The starting design is a nanobody (VHH) modelled against bacterial redox-active disulfide protein 2, where it sits on the C-terminal helix and the neighbouring strands and loops. All structures and outcomes described here come from computation, not from measurement.

Target sequence: MVIQVMGGGCSKCETLLENVKEAVAHTGKTAEIQYVTDFAIIAGKGIMSTPALVIDGKVVSSGRVLKTKEIESLLG

Starting nanobody: QVQLVESGGGLVRTGGSLRLSCAASGSISDYYAMKWYRQAPGLQREWIATIISNGVTRYASSVEGRFTGSRENEETVYLYLNNLEPEDTAVYYCEVFDFERDEDYWGQGTQVTVSS

The predicted pose of the binder on its target:
């Protein structure tokens, strides 16, 4: 499972990244976590608002700082 | 208060198909995840599918390609079980996490039994 946090290094983006790390640790899922700051990549996925959360290539959330428990619900 | 009711379980032969449904009674917010789990006798509950209110679907590798989730409407989700094997015998549960209300709801389960 590949999880990507999309954002330009803002405090909200960093908070989402930390919440993702916590959710992965909590669930014990095997996941690769990537922090994507390249604007061309972010725009290429049609993401209009950062931070965004992408799981296995699918944009599951944008424009929200998901809480750890919300992210756990999305990891399956 | 939201109540979830699963239906569509039953006895089917190996290679058969079933359609499970999960219907919510009550109001769910616009942003939620509806998930399917199963629990076989003596085993831990296993996540099998997620259908997000935005239309995104995700599947466990054990069922991908055989099971398909879809939304009928905002209150009803289906799970199509194809090419069933005896190992798919379990109680199937649906669960909803309502992101806006921070609330988690579980159904009572529906039994699926696959005979050889």

Residues are numbered sequentially along each chain, without an antibody numbering scheme. In the binder's CDR3, F97 rests against E70 and S73 of the target helix, and F99 against target E70 and L74. In CDR2, I52 covers target V60 and L74, V56 and the backbone of T57 meet target K58, and R58 lies along target I55 while hydrogen bonding to the target backbone at L74 and L75. CDR1 places Y31 against target R64 and bonds K35 to the backbone of target S73. Framework W47 touches the target's last residue, G76.

Each step applies one or two swaps to the template, the best design up to that point.

## Step 1: R58W/E100P

The R58W/E100P pair is expected to hurt. Tryptophan lacks the flexible reach and multiple hydrogen-bond donors with which R58 engages the backbone of target L74 and L75. Binder E100 has no lasting contact, but proline there could constrain CDR3. The variant cannot be placed reliably, so either swap may be responsible.

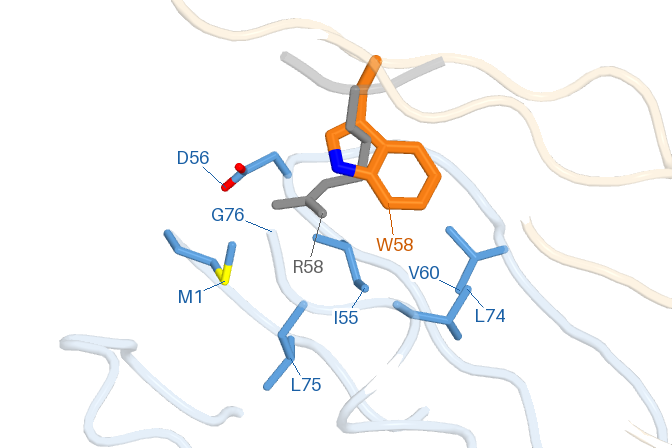
R58W near target I55, L74 and L75, with the old side chain in gray, the new one in orange and target residues in blue. Throughout, dashed lines are the polar contacts of just the one model drawn; only those that persist from model to model count as bonds in the text.

## Step 2: K35N/F99R

With K35N/F99R, the design is inferior by the score. Asparagine may be too short to replace the bond from K35 to the backbone of target S73, and arginine brings a charge to where the F99 ring meets target E70 and L74. No dependable pose emerges, and the starting design remains the template.

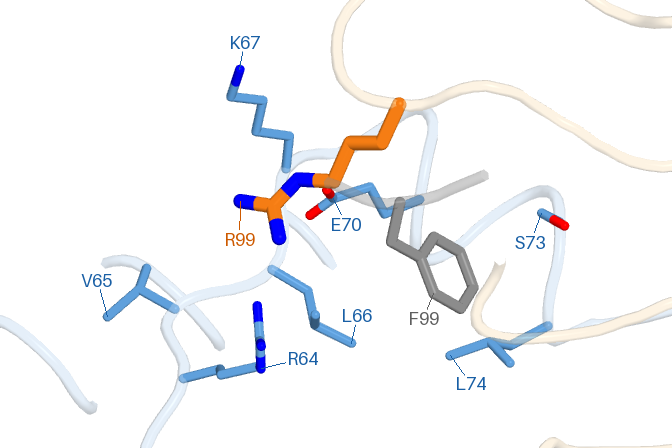
F99R laid onto the earlier pose, beside target K67, E70, S73 and L74.

## Step 3: Y31W/E100D

Y31W/E100D is predicted to stabilize the complex and becomes the template. Where tyrosine touches only target R64, the larger indole also reaches target L66 and hydrogen bonds to target E70. Binder position 100 has no stable contact before or after, which suggests that W31 matters more, although the swaps are not separated. Elsewhere, N54 gains a bond to the backbone of target V60 and F99 reaches target S73, while R58 releases target I55 and L75.

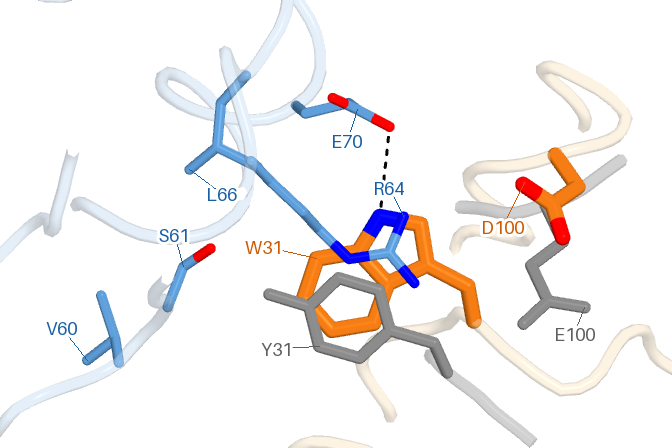
Y31W and E100D, shown with target R64, L66 and E70.

## Step 4: T50D/F99H

The modelled interface deteriorates sharply with T50D/F99H. In the template, T50 of CDR2 just grazes target G76, and F99 lies across target E70, S73 and L74. Aspartate may put an unpaired charge at the interface, and histidine offers a smaller, more polar ring. Without a reliable pose, both explanations are tentative.

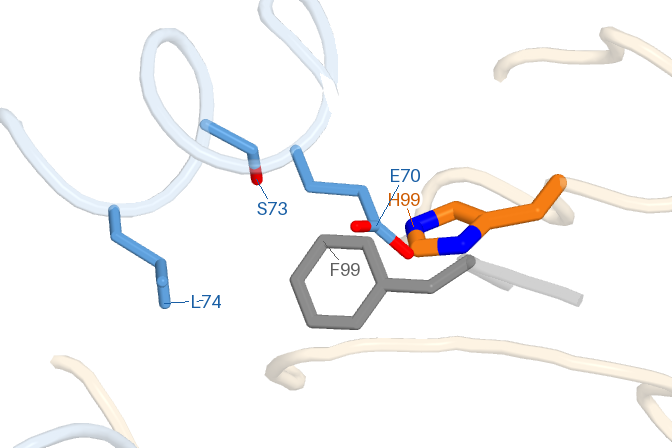
F99H overlaid on the earlier pose, with target E70, S73 and L74.

## Step 5: N54T/F99K

N54T/F99K is predicted to destabilize the complex. T54 trades the bond to the backbone of target V60 for packing and a hydrogen bond with target R64. K99 gives up the ring's helix contacts and sits near target K67, where like charges probably repel. The binder shifts, bringing Y32 to target K69 and adding contacts from K35 and T50 to target S73, but W31 loses target R64, L66 and E70.

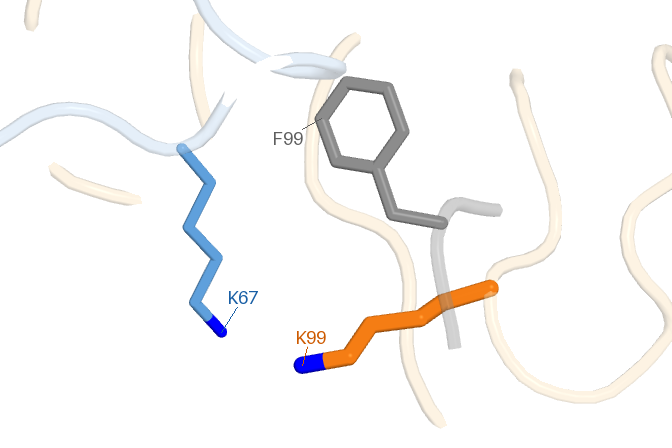
F99K and target K67, with the old binder laid onto the new pose.

## Step 6: I52F/F99L

By the score, I52F/F99L is far inferior. Both original side chains touch target L74, and I52 also covers target V60. The replacements are still hydrophobic, yet the binder finds no trustworthy placement. Shape may therefore matter: phenylalanine could crowd the site of I52, and leucine could cover the helix less well than a flat ring.

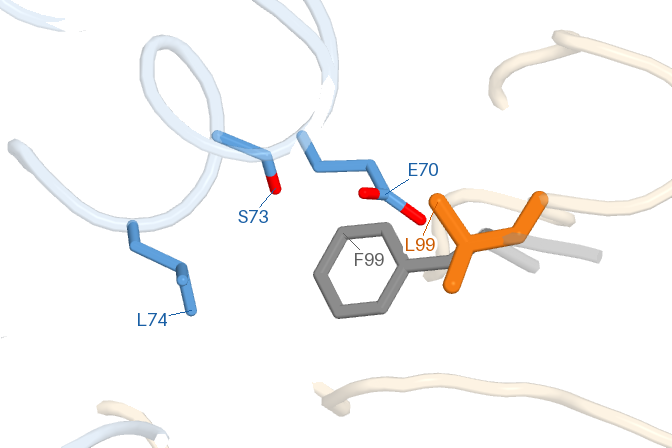
F99L superimposed on the earlier pose, next to target E70, S73 and L74.

## Step 7: R58P/F99A

Swapping in R58P/F99A is expected to hurt badly. Proline cannot supply the arginine's bond to the backbone of target L74 and may distort the binder's strand. Alanine removes the ring that spans target E70, S73 and L74. Losing both anchors plausibly explains why the binding geometry becomes uncertain.

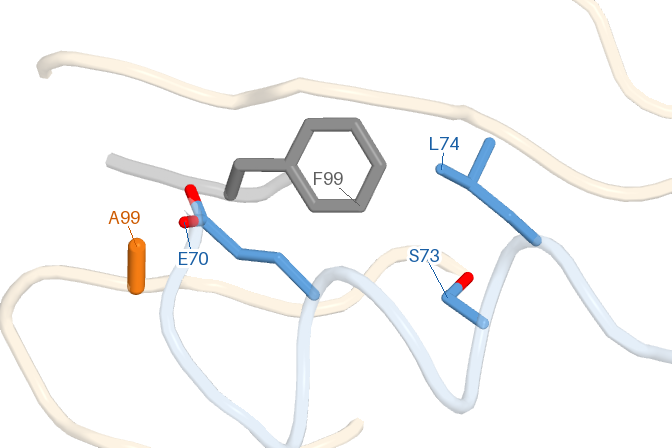
F99A, shown with target E70, S73 and L74.

## Step 8: W31Y/D102W

W31Y/D102W is predicted to destabilize the complex greatly. The first swap removes the indole that reaches target L66 and E70, and the second removes a CDR3 carboxylate that forms a salt bridge with target K69 in this template. The pose is unresolved. Since the starting design docks with Y31, the bulk of W102 may well contribute.

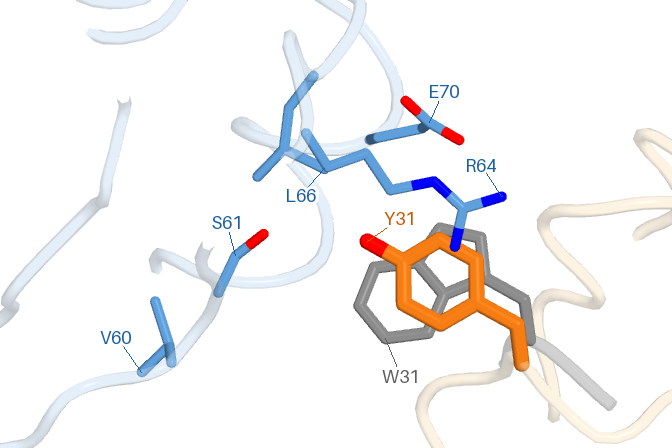
W31Y beside target R64, L66 and E70.

## Step 9: I52E/R58G

Under I52E/R58G, the modelled interface deteriorates severely. Glutamate introduces a charge where I52 covers the nonpolar target residues V60 and L74, and glycine deletes the side chain that bonds to the target backbone at L74. Burying that charge would probably be costly, but there is no credible pose to check this against.

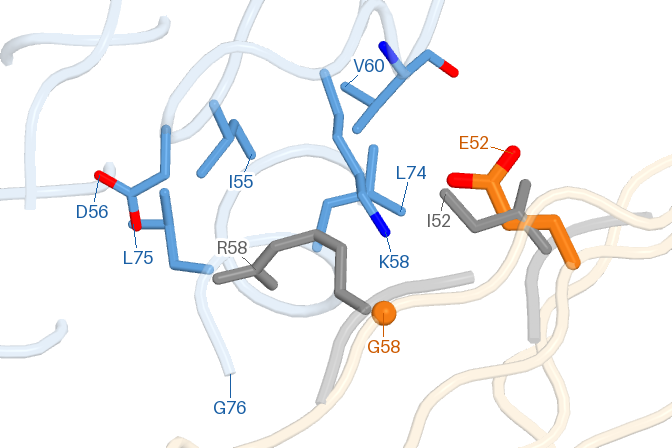
R58G and I52E laid onto the earlier pose, with target I55, V60, L74 and L75.

## Step 10: N54S/F99L

The N54S/F99L variant is far inferior by the score. Serine may fall short of the backbone of target V60, which N54 reaches, and leucine again replaces the ring on the helix. No clear binding mode results. F99L is shared with step 6, which casts suspicion on it without isolating it.

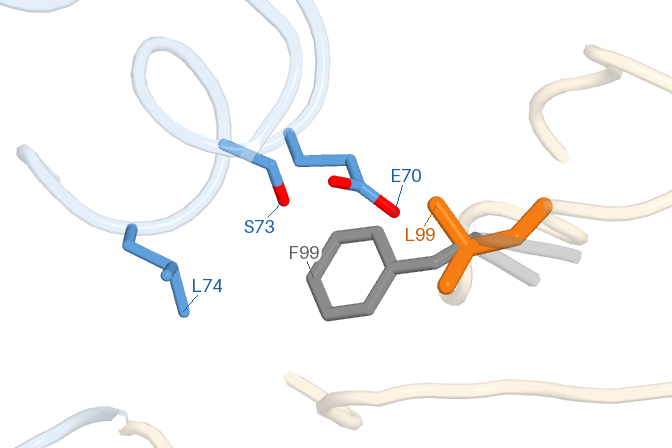
F99L in the earlier design's pose, alongside target E70, S73 and L74.

## Step 11: N54R/F99K

N54R/F99K is expected to hurt considerably. It replaces a hydrogen-bond partner of target V60 and the ring on the helix with positive side chains, and the binder cannot be docked with confidence. The variant differs from the milder step 5 only in having arginine rather than threonine at binder position 54, so repulsion from nearby target R64 may add to the cost.

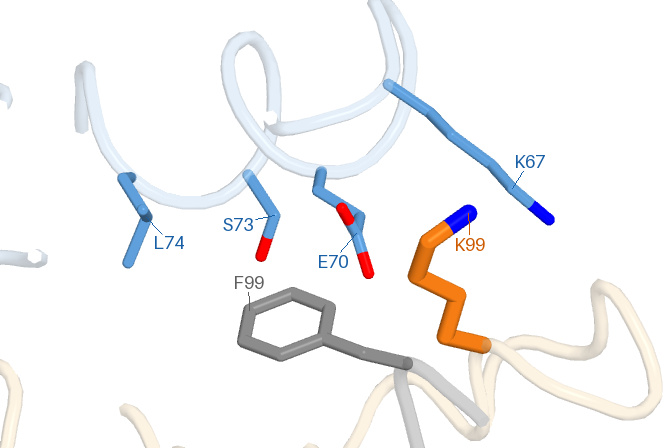
F99K laid onto the earlier pose, near target K67, E70, S73 and L74.

## Step 12: F97D

The modelled interface improves with the single swap F97D, which joins Y31W/E100D in the template. Phenylalanine only leans on target S73, whereas aspartate keeps that contact and adds a hydrogen bond. A small acceptor appears to suit this serine better than a nonpolar ring does. Binder R58 also regains target I55 and its bond to the backbone of target L75.

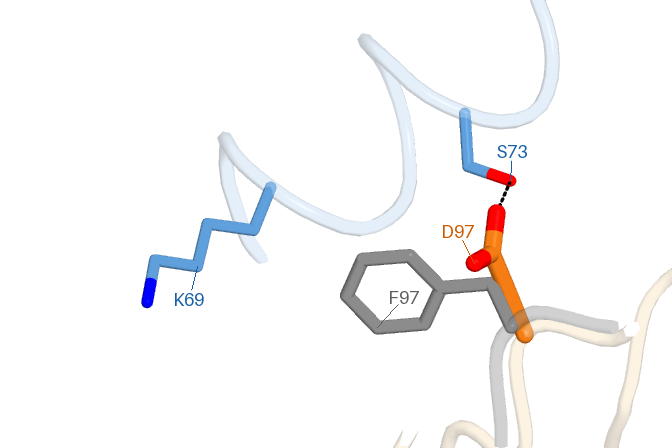
F97D, shown with target K69 and S73.

## Step 13: F99T

On its own, F99T is predicted to destabilize the complex strongly. The ring's contacts with target E70, S73 and L74 give way to a glancing approach to target K69. The binder moves, and W31 loses target R64, L66 and E70. This swap isolates position 99 and suggests that its ring also helps to hold CDR1 in place, consistent with the setback in every earlier variant lacking F99.

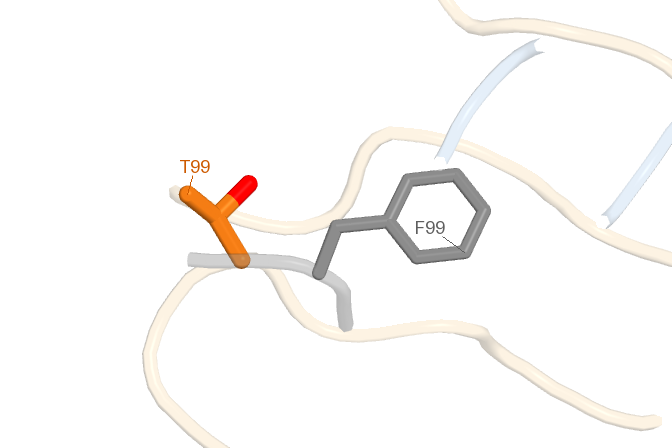
F99T with the old binder laid onto the new pose, and no target residue close enough to draw.

## Step 14: I52K/F99R

I52K/F99R leaves the design far inferior by the score. Two hydrophobic side chains that share target L74 become long and positively charged, and no convincing pose remains. They probably match the nonpolar surface of target V60 and L74 poorly, although their separate effects are unknown.

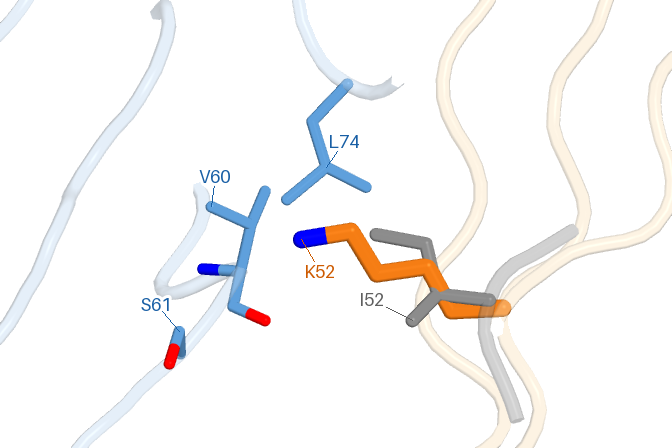
I52K overlaid on the earlier pose, with target V60, S61 and L74.

## Step 15: D102A/D104N

D102A/D104N is expected to help and is carried into the template. Neither CDR3 position holds a steady contact before or after, as the earlier salt bridge from D102 to target K69 is no longer maintained. The binder nevertheless shifts. W31 moves from target R64 and L66 onto target K67 and E70, and T50 takes over from K35 in bonding to the backbone of target S73. Contacts at the swapped positions do not explain the gain; removing two negative charges may act indirectly through the loop.

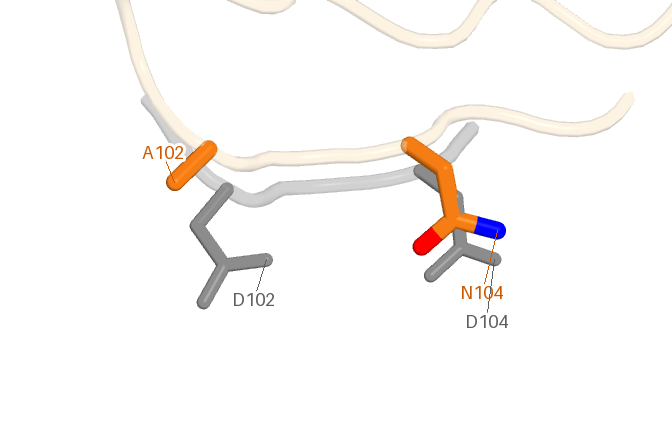
D102A and D104N with the old binder laid onto the new pose, and no target residue near enough to show.

## Step 16: R58K

With R58K, the modelled interface deteriorates greatly. In the template, R58 lies against target I55 and L74, forms a salt bridge with target D56 and bonds to the target backbone at L74. Lysine keeps the charge but only brushes this region, suggesting that the broad guanidinium group is what counts. As the binder shifts, W31 returns from target K67 to target R64 and L66, and K35 replaces T50 at target S73. The swap is not kept.

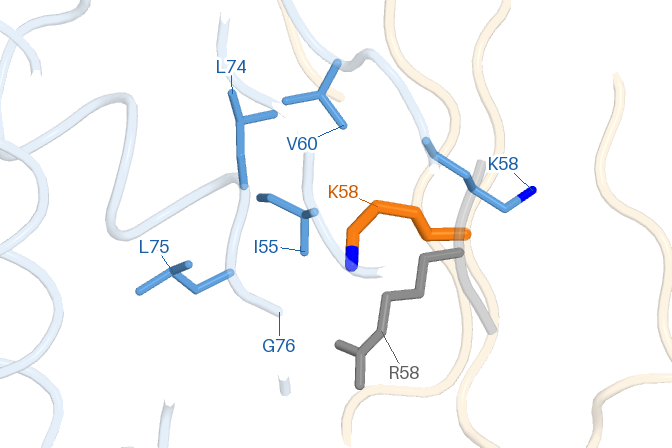
Binder R58K near target I55, K58, V60, L74 and L75, with the old binder laid onto the new pose.

## The final design

The best design is the template from step 15, carrying Y31W/F97D/E100D/D102A/D104N. It is far superior to the start by the score, and its interface is predicted with confidence.

Final nanobody: QVQLVESGGGLVRTGGSLRLSCAASGSISDWYAMKWYRQAPGLQREWIATIISNGVTRYASSVEGRFTGSRENEETVYLYLNNLEPEDTAVYYCEVDDFDRAENYWGQGTQVTVSS

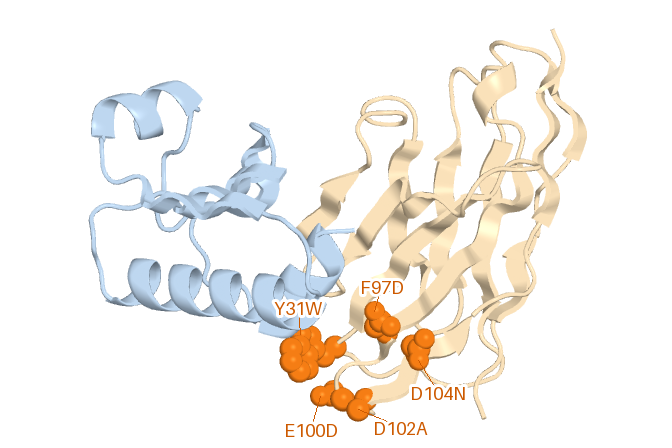
The whole final complex, with the target in pale blue, the binder in pale orange and side chains that differ from the start as orange spheres.

The predictions favor a binder that covers the target helix around E70 and L74 with well-fitted nonpolar groups and surrounds them with hydrogen bonds. Single swaps give the clearest preferences: phenylalanine at binder position 99, which ends up against target K69 and E70, and arginine at 58, which ties together target I55, D56 and L74. Aspartate is preferred over phenylalanine at 97, although it is not among the final contacts.

Paired swaps suggest a large aromatic hydrogen-bond donor at binder position 31, facing target K67 and E70, a branched hydrophobic residue at 52, over target E70 and L74, and asparagine at 54, now bonded to target E70. Around this core, T50 bonds to the backbone of target S73, V56 covers target V60, R64 and L74, W47 meets target G76, and framework E64 forms a salt bridge with target K58. Small neutral residues at binder positions 102 and 104 are favored as a pair.

The predictions argue against replacing F99 or R58, even with a residue of similar hydrophobicity or charge. Less directly, they also disfavor charge or extra bulk at binder position 52 and new positive charge near target R64 and K67.